Side-chain requirements of a minibinder against holo-[acyl-carrier-protein] synthase

A tryptophan, set in a helix near phenylalanines and arginines, is the most distinctive residue of the site studied on bacterial holo-[acyl-carrier-protein] synthase. From this aromatic patch the site extends across a sheet rich in valine and leucine. A 63-residue minibinder was mutated against it, and each variant was compared with the incumbent, the best design up to that point. All structures were predicted, and all outcomes were computed from them rather than measured.

Target sequence: MEGHRAALGGMMVGVDLIEVKRIKEAVVRFGERFLGRVFTPEERAYCLKKPDPYPSLAARWAAKEAFMKAVGTRWGKGIQWTDIEVTLKDGKPHLVLRGRALEVSRRRQAEVSLSHTRSYAVAVVLVTF

Starting binder: MSNEDYTDDDYMEFMRDLSNPDILDRLPIKMKPPSNSPESKRRFVQNVPDQVQRGLRDKGIIK

In silico complex, binder last:
């Protein structure tokens, strides 16, 4: 795979990996500024209830990065971090897209998978065109 | 922690570094496209994180 993005027969894939400790460092150093910029209120409520919230926060960060890679754009072009929300339905992650993120996806299906350990989080986003 | 512990430039630099560089670029991960069925797409999406973790372990990047 050439990097972290691929076009697969009319499908776009984004993959991102992040160290959990880097997300923890961001929260420790920048607090609400970081949390409020990146995570929706519902994402924060879900993750911060956990005894160790950082792997779950890291996984959601990775999901948003993976989405951006899948659609082929970068931050600072109108998409806000909170336009991309990871929710759970029946224990399974789903992406809820709003604003510019919804427009860039062209309202196509976006599927997500998350995985994490104590040290790393990875996310995969598949957008079908 | 006080507001005097960092500047706006420190925050913006941290955010940029957190998004880059991408460690995945160092992994030789092969991905086969799924079929167009919803089940095949779900299996593909669910399997790639495991492939990434195995690749990281094989390269000695994680334990």

1. The variant carrying M1E and D25P scored level with the starting design, which remained the incumbent. Binder Met1 had only grazed target Val28 and Arg29, and glutamate found no steady partner. Proline removed the hydrogen bond from binder Asp25 to target His4, suggesting that this bond was dispensable.

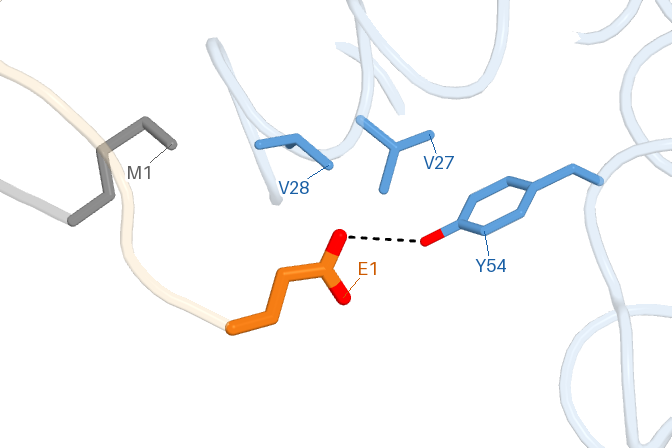
M1E near target Val27, Val28 and Tyr54, with the old binder laid onto the new pose, the old side chain gray, the new one orange and target residues blue. Each close-up shows one of several predicted models, with close polar atoms joined by dashes; the discussion ignores those that don't recur across predictions.

2. Y6S with I29N was expected to reduce affinity, and the pair was discarded. Binder Tyr6 had rested against target Phe30, whereas binder Ile29 had no steady target contact. The variant could not be placed reliably. Losing the aromatic contact may have mattered, but so may putting a polar group at position 29, which could disturb the binder's own fold.

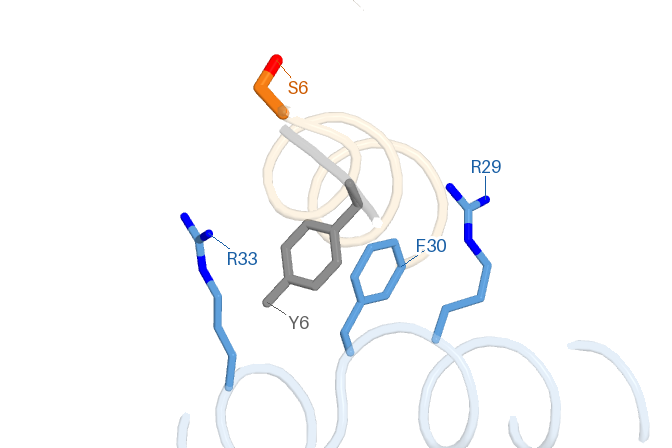
Y6S laid onto the earlier design's pose, beside target Arg29, Phe30 and Arg33.

3. D10E made no appreciable predicted difference and was not retained. Both acids at this position in the binder's first helix merely brushed target Arg29 and Phe30. The longer side chain formed no salt bridge, despite the nearby positive charge.

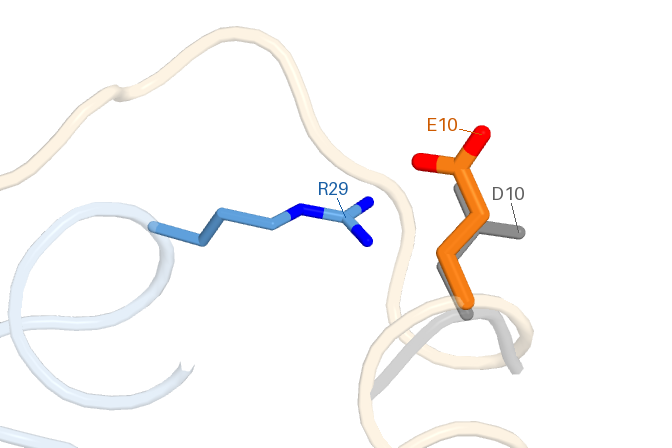
D10E beside target Arg29.

4. With P34R, the binder again scored about even with the incumbent, which stayed in place. The loop proline had lain against target Met11, while arginine made no lasting contact, and binder Pro49 also left target Ser115. Neither contact appeared essential.

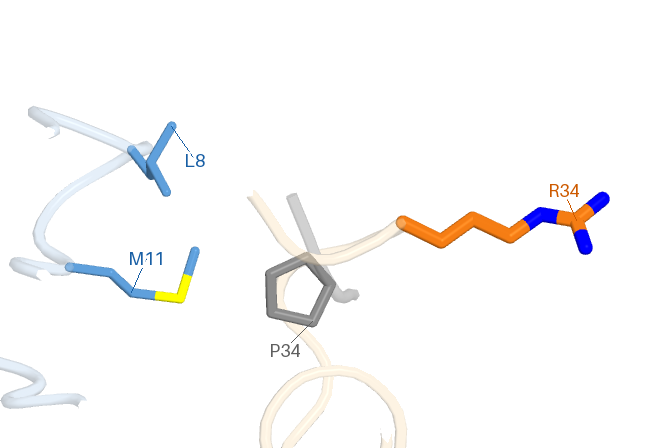
P34R near target Leu8 and Met11.

5. D8Q and Q53L together gave a predicted gain, and this variant became the incumbent. Binder position 8 gave up a salt bridge to target Arg33 for a faint contact with Arg37. In the binder's third helix, position 53 exchanged a hydrogen bond to target Ser115 for packing across Ser115, His116, Thr117 and Val122. Exposed polar pairs compete with water, so burying a leucine may have been worth more, although neither mutation was tested alone.

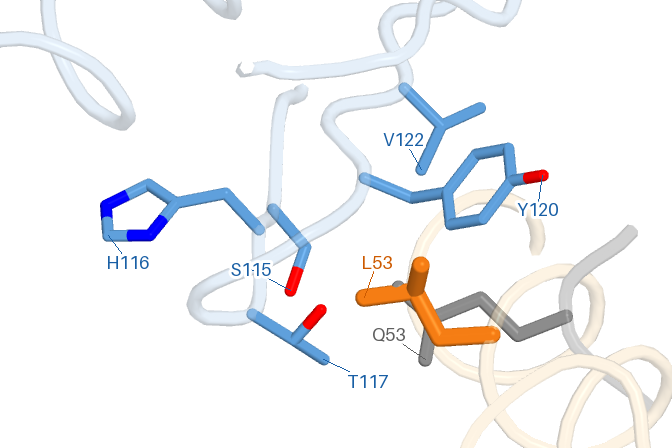
Q53L among target Ser115, His116, Thr117, Tyr120 and Val122.

6. The combination of L18F, L24I and I61L scored below the incumbent and was dropped. Binder Leu18 had contacted target Arg22 and Trp61, binder Leu24 had covered target Val15 and Asp16, and binder Ile61 had met target Tyr120. No dependable complex was obtained. Since all three replacements were hydrophobic, size or branching was the likelier problem, though it could not be traced to one position.

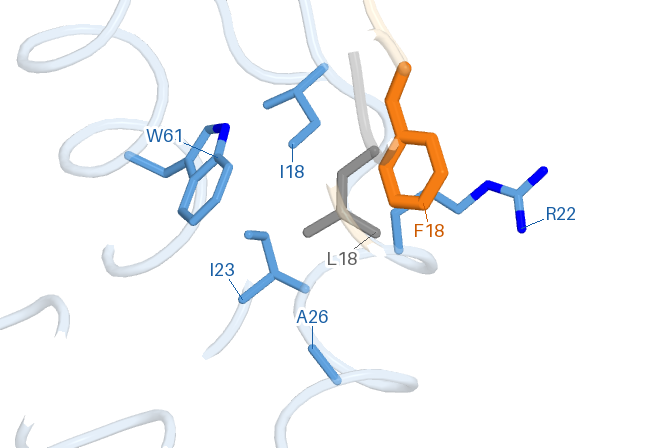
L18F near target Ile18, Arg22, Ile23, Ala26 and Trp61.

7. A variant combining F14K, I23M and N36S brought a predicted loss and was rejected. Binder Phe14 had lain against target Arg29 and Phe30, but lysine held neither, perhaps because a positive charge suits this arginine-rich patch poorly. Binder Met23 kept the isoleucine's contact with target Leu17 but traded Tyr120 for Val15, and binder Ser36 lost a marginal contact with target Met11. The pose shifted: binder Glu4 paired with target Arg33, while binder Tyr11 and Met15 lost part of their hold on the target helices.

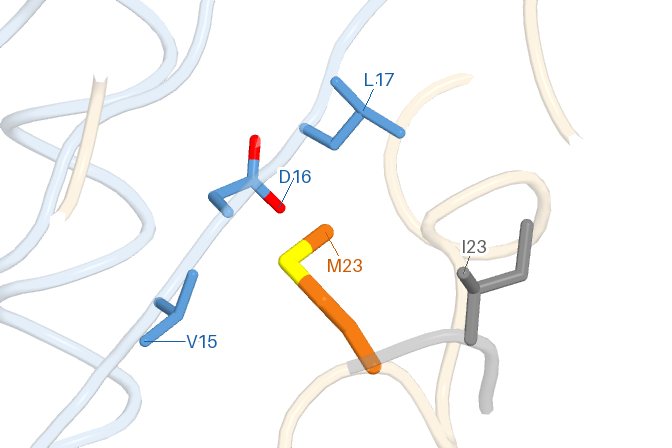
I23M beside target Val15, Asp16 and Leu17, with the old binder laid onto the new pose.

8. K41E with Q46F scored far below the incumbent and went no further. Binder Lys41 had leaned on target Met11 and Leu126, while binder Gln46 had scarcely reached target Ser113. The variant's placement was uncertain, leaving the cause open. A negative charge near target Glu111 might have been repelled, or the new ring might have crowded the sheet.

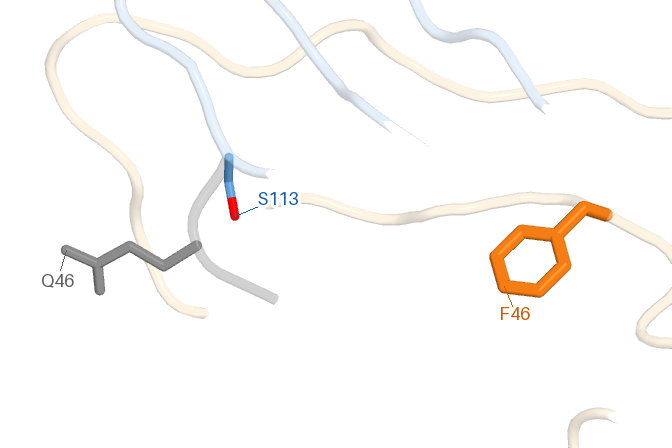
Q46F laid onto the earlier design's pose, beside target Ser113.

9. Introducing F14I and R57Y was expected to reduce affinity, so the incumbent stood. Binder Phe14 had engaged target Arg29 and Phe30, whereas binder Arg57 had only skimmed target Thr117. The new complex could not be modelled with confidence. As in variant 7, removal of the ring accompanied a loss, consistent with a preference for an aromatic residue there, but neither variant isolated it.

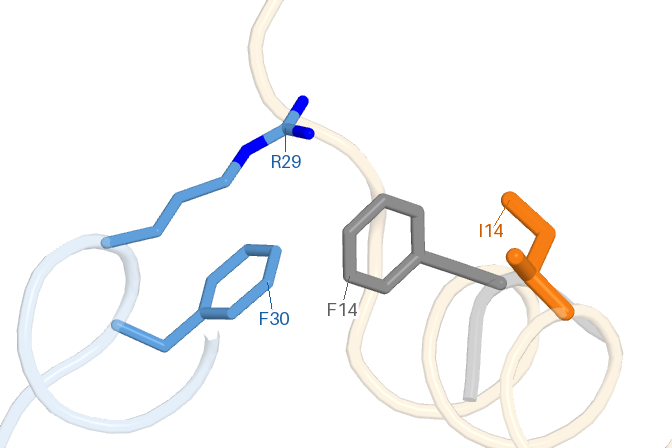
F14I laid onto the earlier design's pose, beside target Arg29 and Phe30.

10. V52L alone produced a predicted loss and was set aside. The leucine kept the valine's contact with target Val122 and also reached Leu17, while binder Pro38 and Lys41 gained contacts around target Met11. However, binder Ile23, Leu56 and Ile61 all lost target Tyr120. The extra bulk may have tilted the third helix, sacrificing a hydrophobic cluster for lesser contacts.

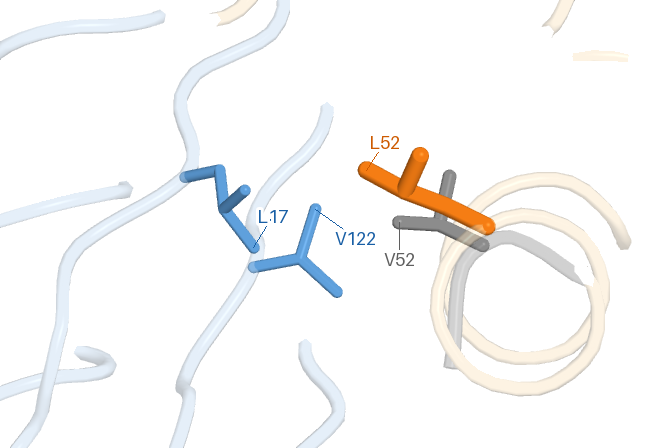
V52L against target Leu17 and Val122.

11. For L18H with L53I, the predicted loss was large, and both were abandoned. Binder Leu18 had adjoined target Arg22 and Trp61, and binder Leu53 had spanned target Ser115 to Thr117 as well as Val122. No trustworthy pose emerged. Histidine is more polar than leucine, and isoleucine branches closer to the backbone and is less favorable in a helix, so either could have been responsible.

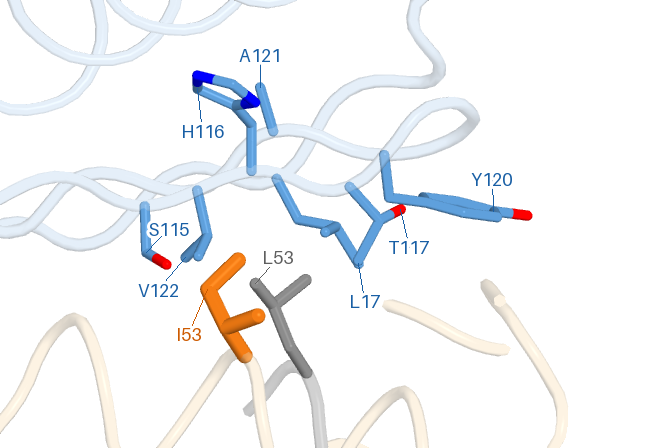
L53I laid onto the earlier design's pose, near target Ser115, His116, Thr117 and Val122.

12. The single mutation P49A scored far above the incumbent and replaced it. Binder Pro49, within the third helix, had pressed on target Ser113, Leu114, Ser115 and Val124; alanine made only light contact with Ser113, Val122 and Val124. Elsewhere, binder Ser19 gained a hydrogen bond to target Asp16, binder Asn20 formed a backbone-to-backbone hydrogen bond with target Leu17, and binder Met31 met target Val13. Proline lacks the amide hydrogen needed for helical bonding, so a more regular helix with a smaller side chain probably let the whole binder seat better.

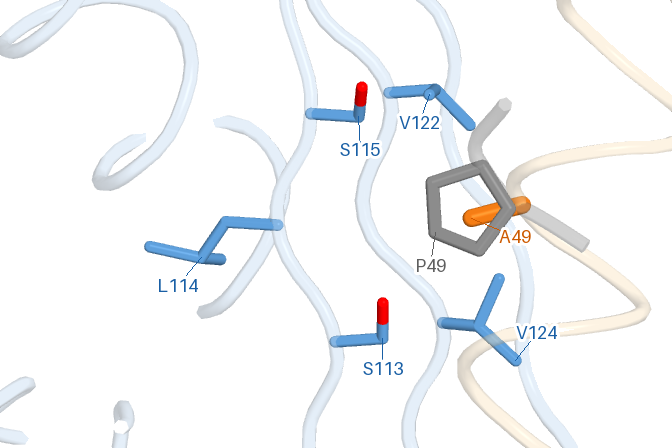
P49A over target Ser113, Leu114, Ser115, Val122 and Val124.

13. Q8Y and M31F left predicted affinity essentially unchanged and were not adopted. Tyrosine at binder position 8 touched target Arg37 as lightly as glutamine had. In the binder loop, Phe31 kept the methionine's contacts with target Met1 and Val13 and added Ala6, Leu8 and Val15. There was apparently room for a ring, but the wider contact brought no net benefit in this pairing.

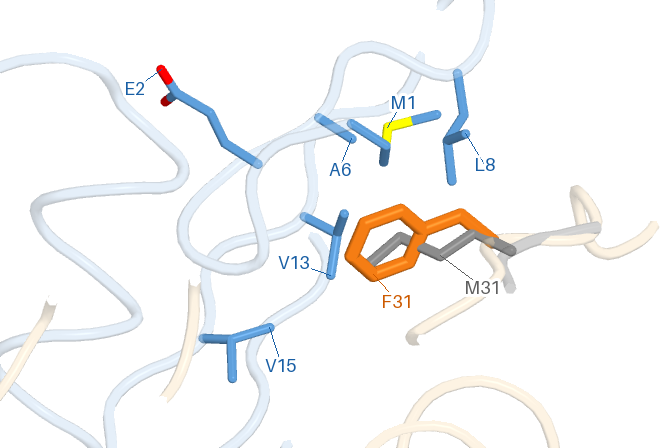
M31F among target Met1, Ala6, Leu8, Val13 and Val15.

14. The triple mutant T7Y, Y11V and K41H scored alongside the incumbent without displacing it. Binder position 7 lost its contact with target Arg33. Binder Val11 still met target Phe30, Arg33 and Phe34, but lacked the tyrosine's contact with Arg37 and its hydrogen bond to the Arg33 backbone. Binder His41 stayed against target Glu111 and Leu126, touching Thr128 where lysine had hydrogen-bonded. A new salt bridge from binder Asp10 to target Arg33 may have offset these losses.

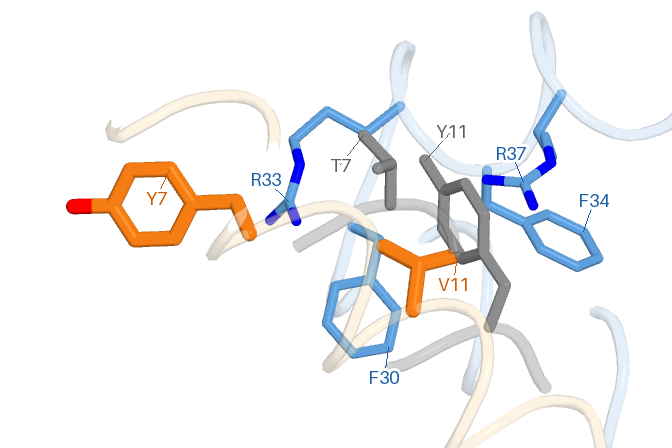
Y11V and T7Y near target Phe30, Arg33, Phe34 and Arg37.

15. Neither a predicted gain nor a loss followed from M12I, N20S and P21R, and the incumbent was kept. Binder position 12 remained without a steady partner. Binder Ser20 preserved the backbone hydrogen bond to target Leu17, which needs no particular side chain, and also rested against that residue. Binder Arg21 gave up the proline's packing and backbone hydrogen bond with target His4, and only just reached Glu2.

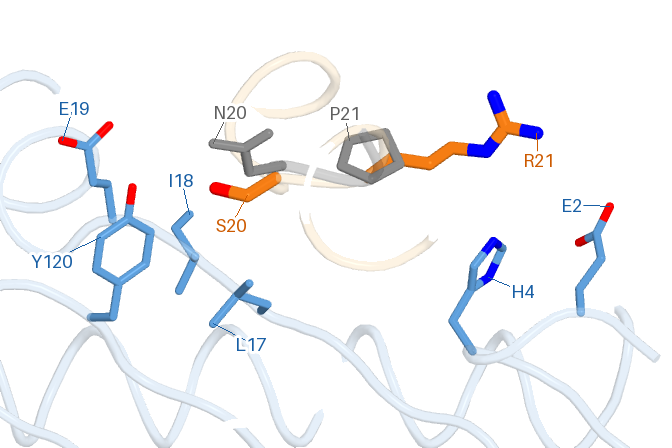
N20S and P21R near target Glu2, His4, Leu17 and Tyr120.

16. M12L, P34E and P38F were together expected to reduce affinity sharply and were not carried forward. Binder Met12 had no steady contact, binder Pro34 had lain on target Met11, and binder Pro38 had grazed target Glu111. The variant had no well-defined pose, so contacts could not explain the result. Because arginine had been tolerated at position 34, losing that proline alone seemed an insufficient cause; the added acid or the bulky ring may have contributed.

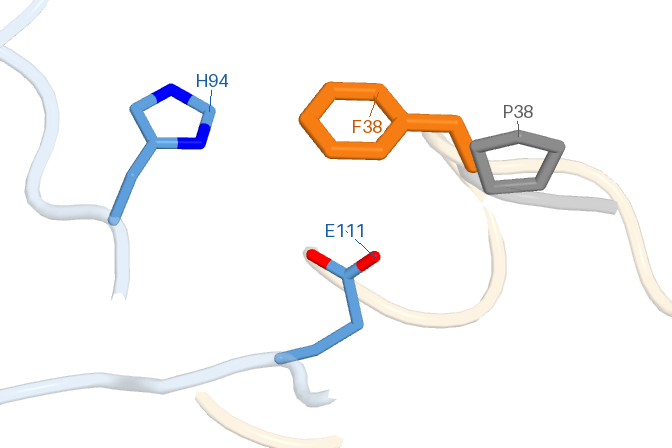
P38F near target His94 and Glu111.

17. The variant with M12A, N20L and P21Q was expected to enhance affinity and became the incumbent. Binder Ala12 met target Trp75, where methionine had made no steady contact. Binder Leu20 lost the backbone hydrogen bond but settled among target Leu17, Ile18 and Tyr120, while binder Gln21 let go of target His4. Binder Tyr11 reached target Trp61 and binder Phe14 engaged target Arg22, as binder Leu18 withdrew from Ile18 and Arg22. Variant 15 had altered the same positions without benefit, suggesting that the particular side chains mattered, plausibly the small alanine and the hydrophobic leucine, though their contributions were not separated.

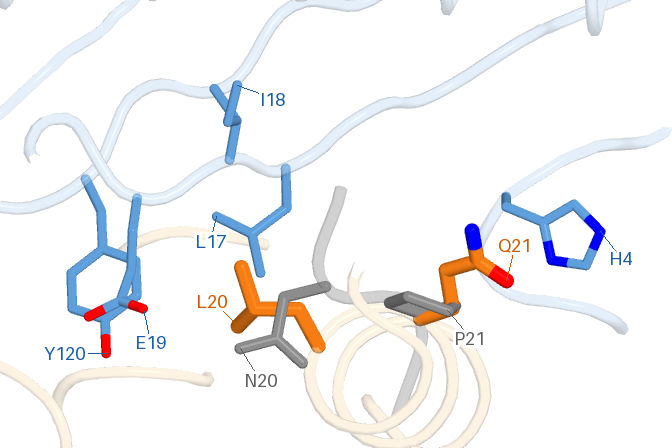
N20L and P21Q near target His4, Leu17, Ile18 and Tyr120.

Variant 17 was the best design overall. It carried D8Q, M12A, N20L, P21Q, P49A and Q53L, scored far above the starting binder, and had a confidently predicted interface.

Final binder: MSNEDYTQDDYAEFMRDLSLQDILDRLPIKMKPPSNSPESKRRFVQNVADQVLRGLRDKGIIK

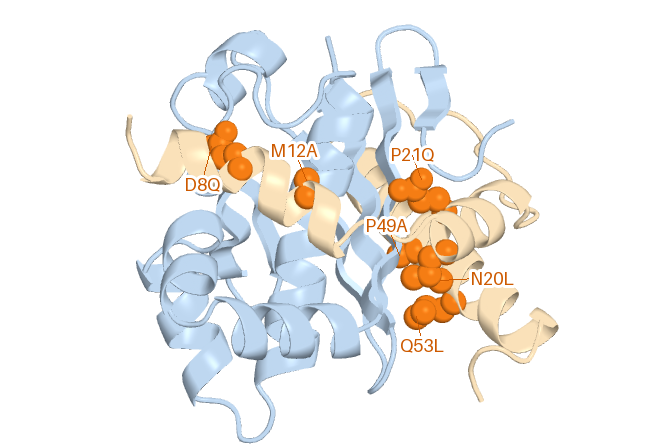
The final complex, with the target pale blue, the binder pale orange and side chains that differ from the start as orange spheres.

The predictions favored largely hydrophobic coverage of both the target's helical patch and its sheet. At the patch, binder Tyr11, Phe14 and Met15 covered target Arg22, Phe30, Phe34 and Trp61 between them, with binder Ala12 against target Trp75 and binder Gln8 hydrogen-bonded to target Gln80. An aromatic residue appeared preferable at position 14, whereas position 11 accepted valine in one combination. Binder Leu20, Leu24, Leu56, Ile61 and Ile62 supplied aliphatic side chains around target Leu17 and Tyr120, and binder Met31, Pro33 and Phe44 covered target Leu8.

Along the sheet, the predictions favored an uninterrupted third helix with modest side chains. Binder Val45, Val48, Val52 and Leu53 lay across target Val122, Val124 and Leu126, and lysine or histidine served at binder position 41, beside target Glu111. The clearest things to avoid, each isolated by a single mutation, were proline at position 49 and enlargement to leucine at position 52. On weaker evidence from combined mutations, the predictions also disfavored replacing binder Phe14 or Leu18, an acid at position 34 or 41, and a bulky ring at position 38 or 46.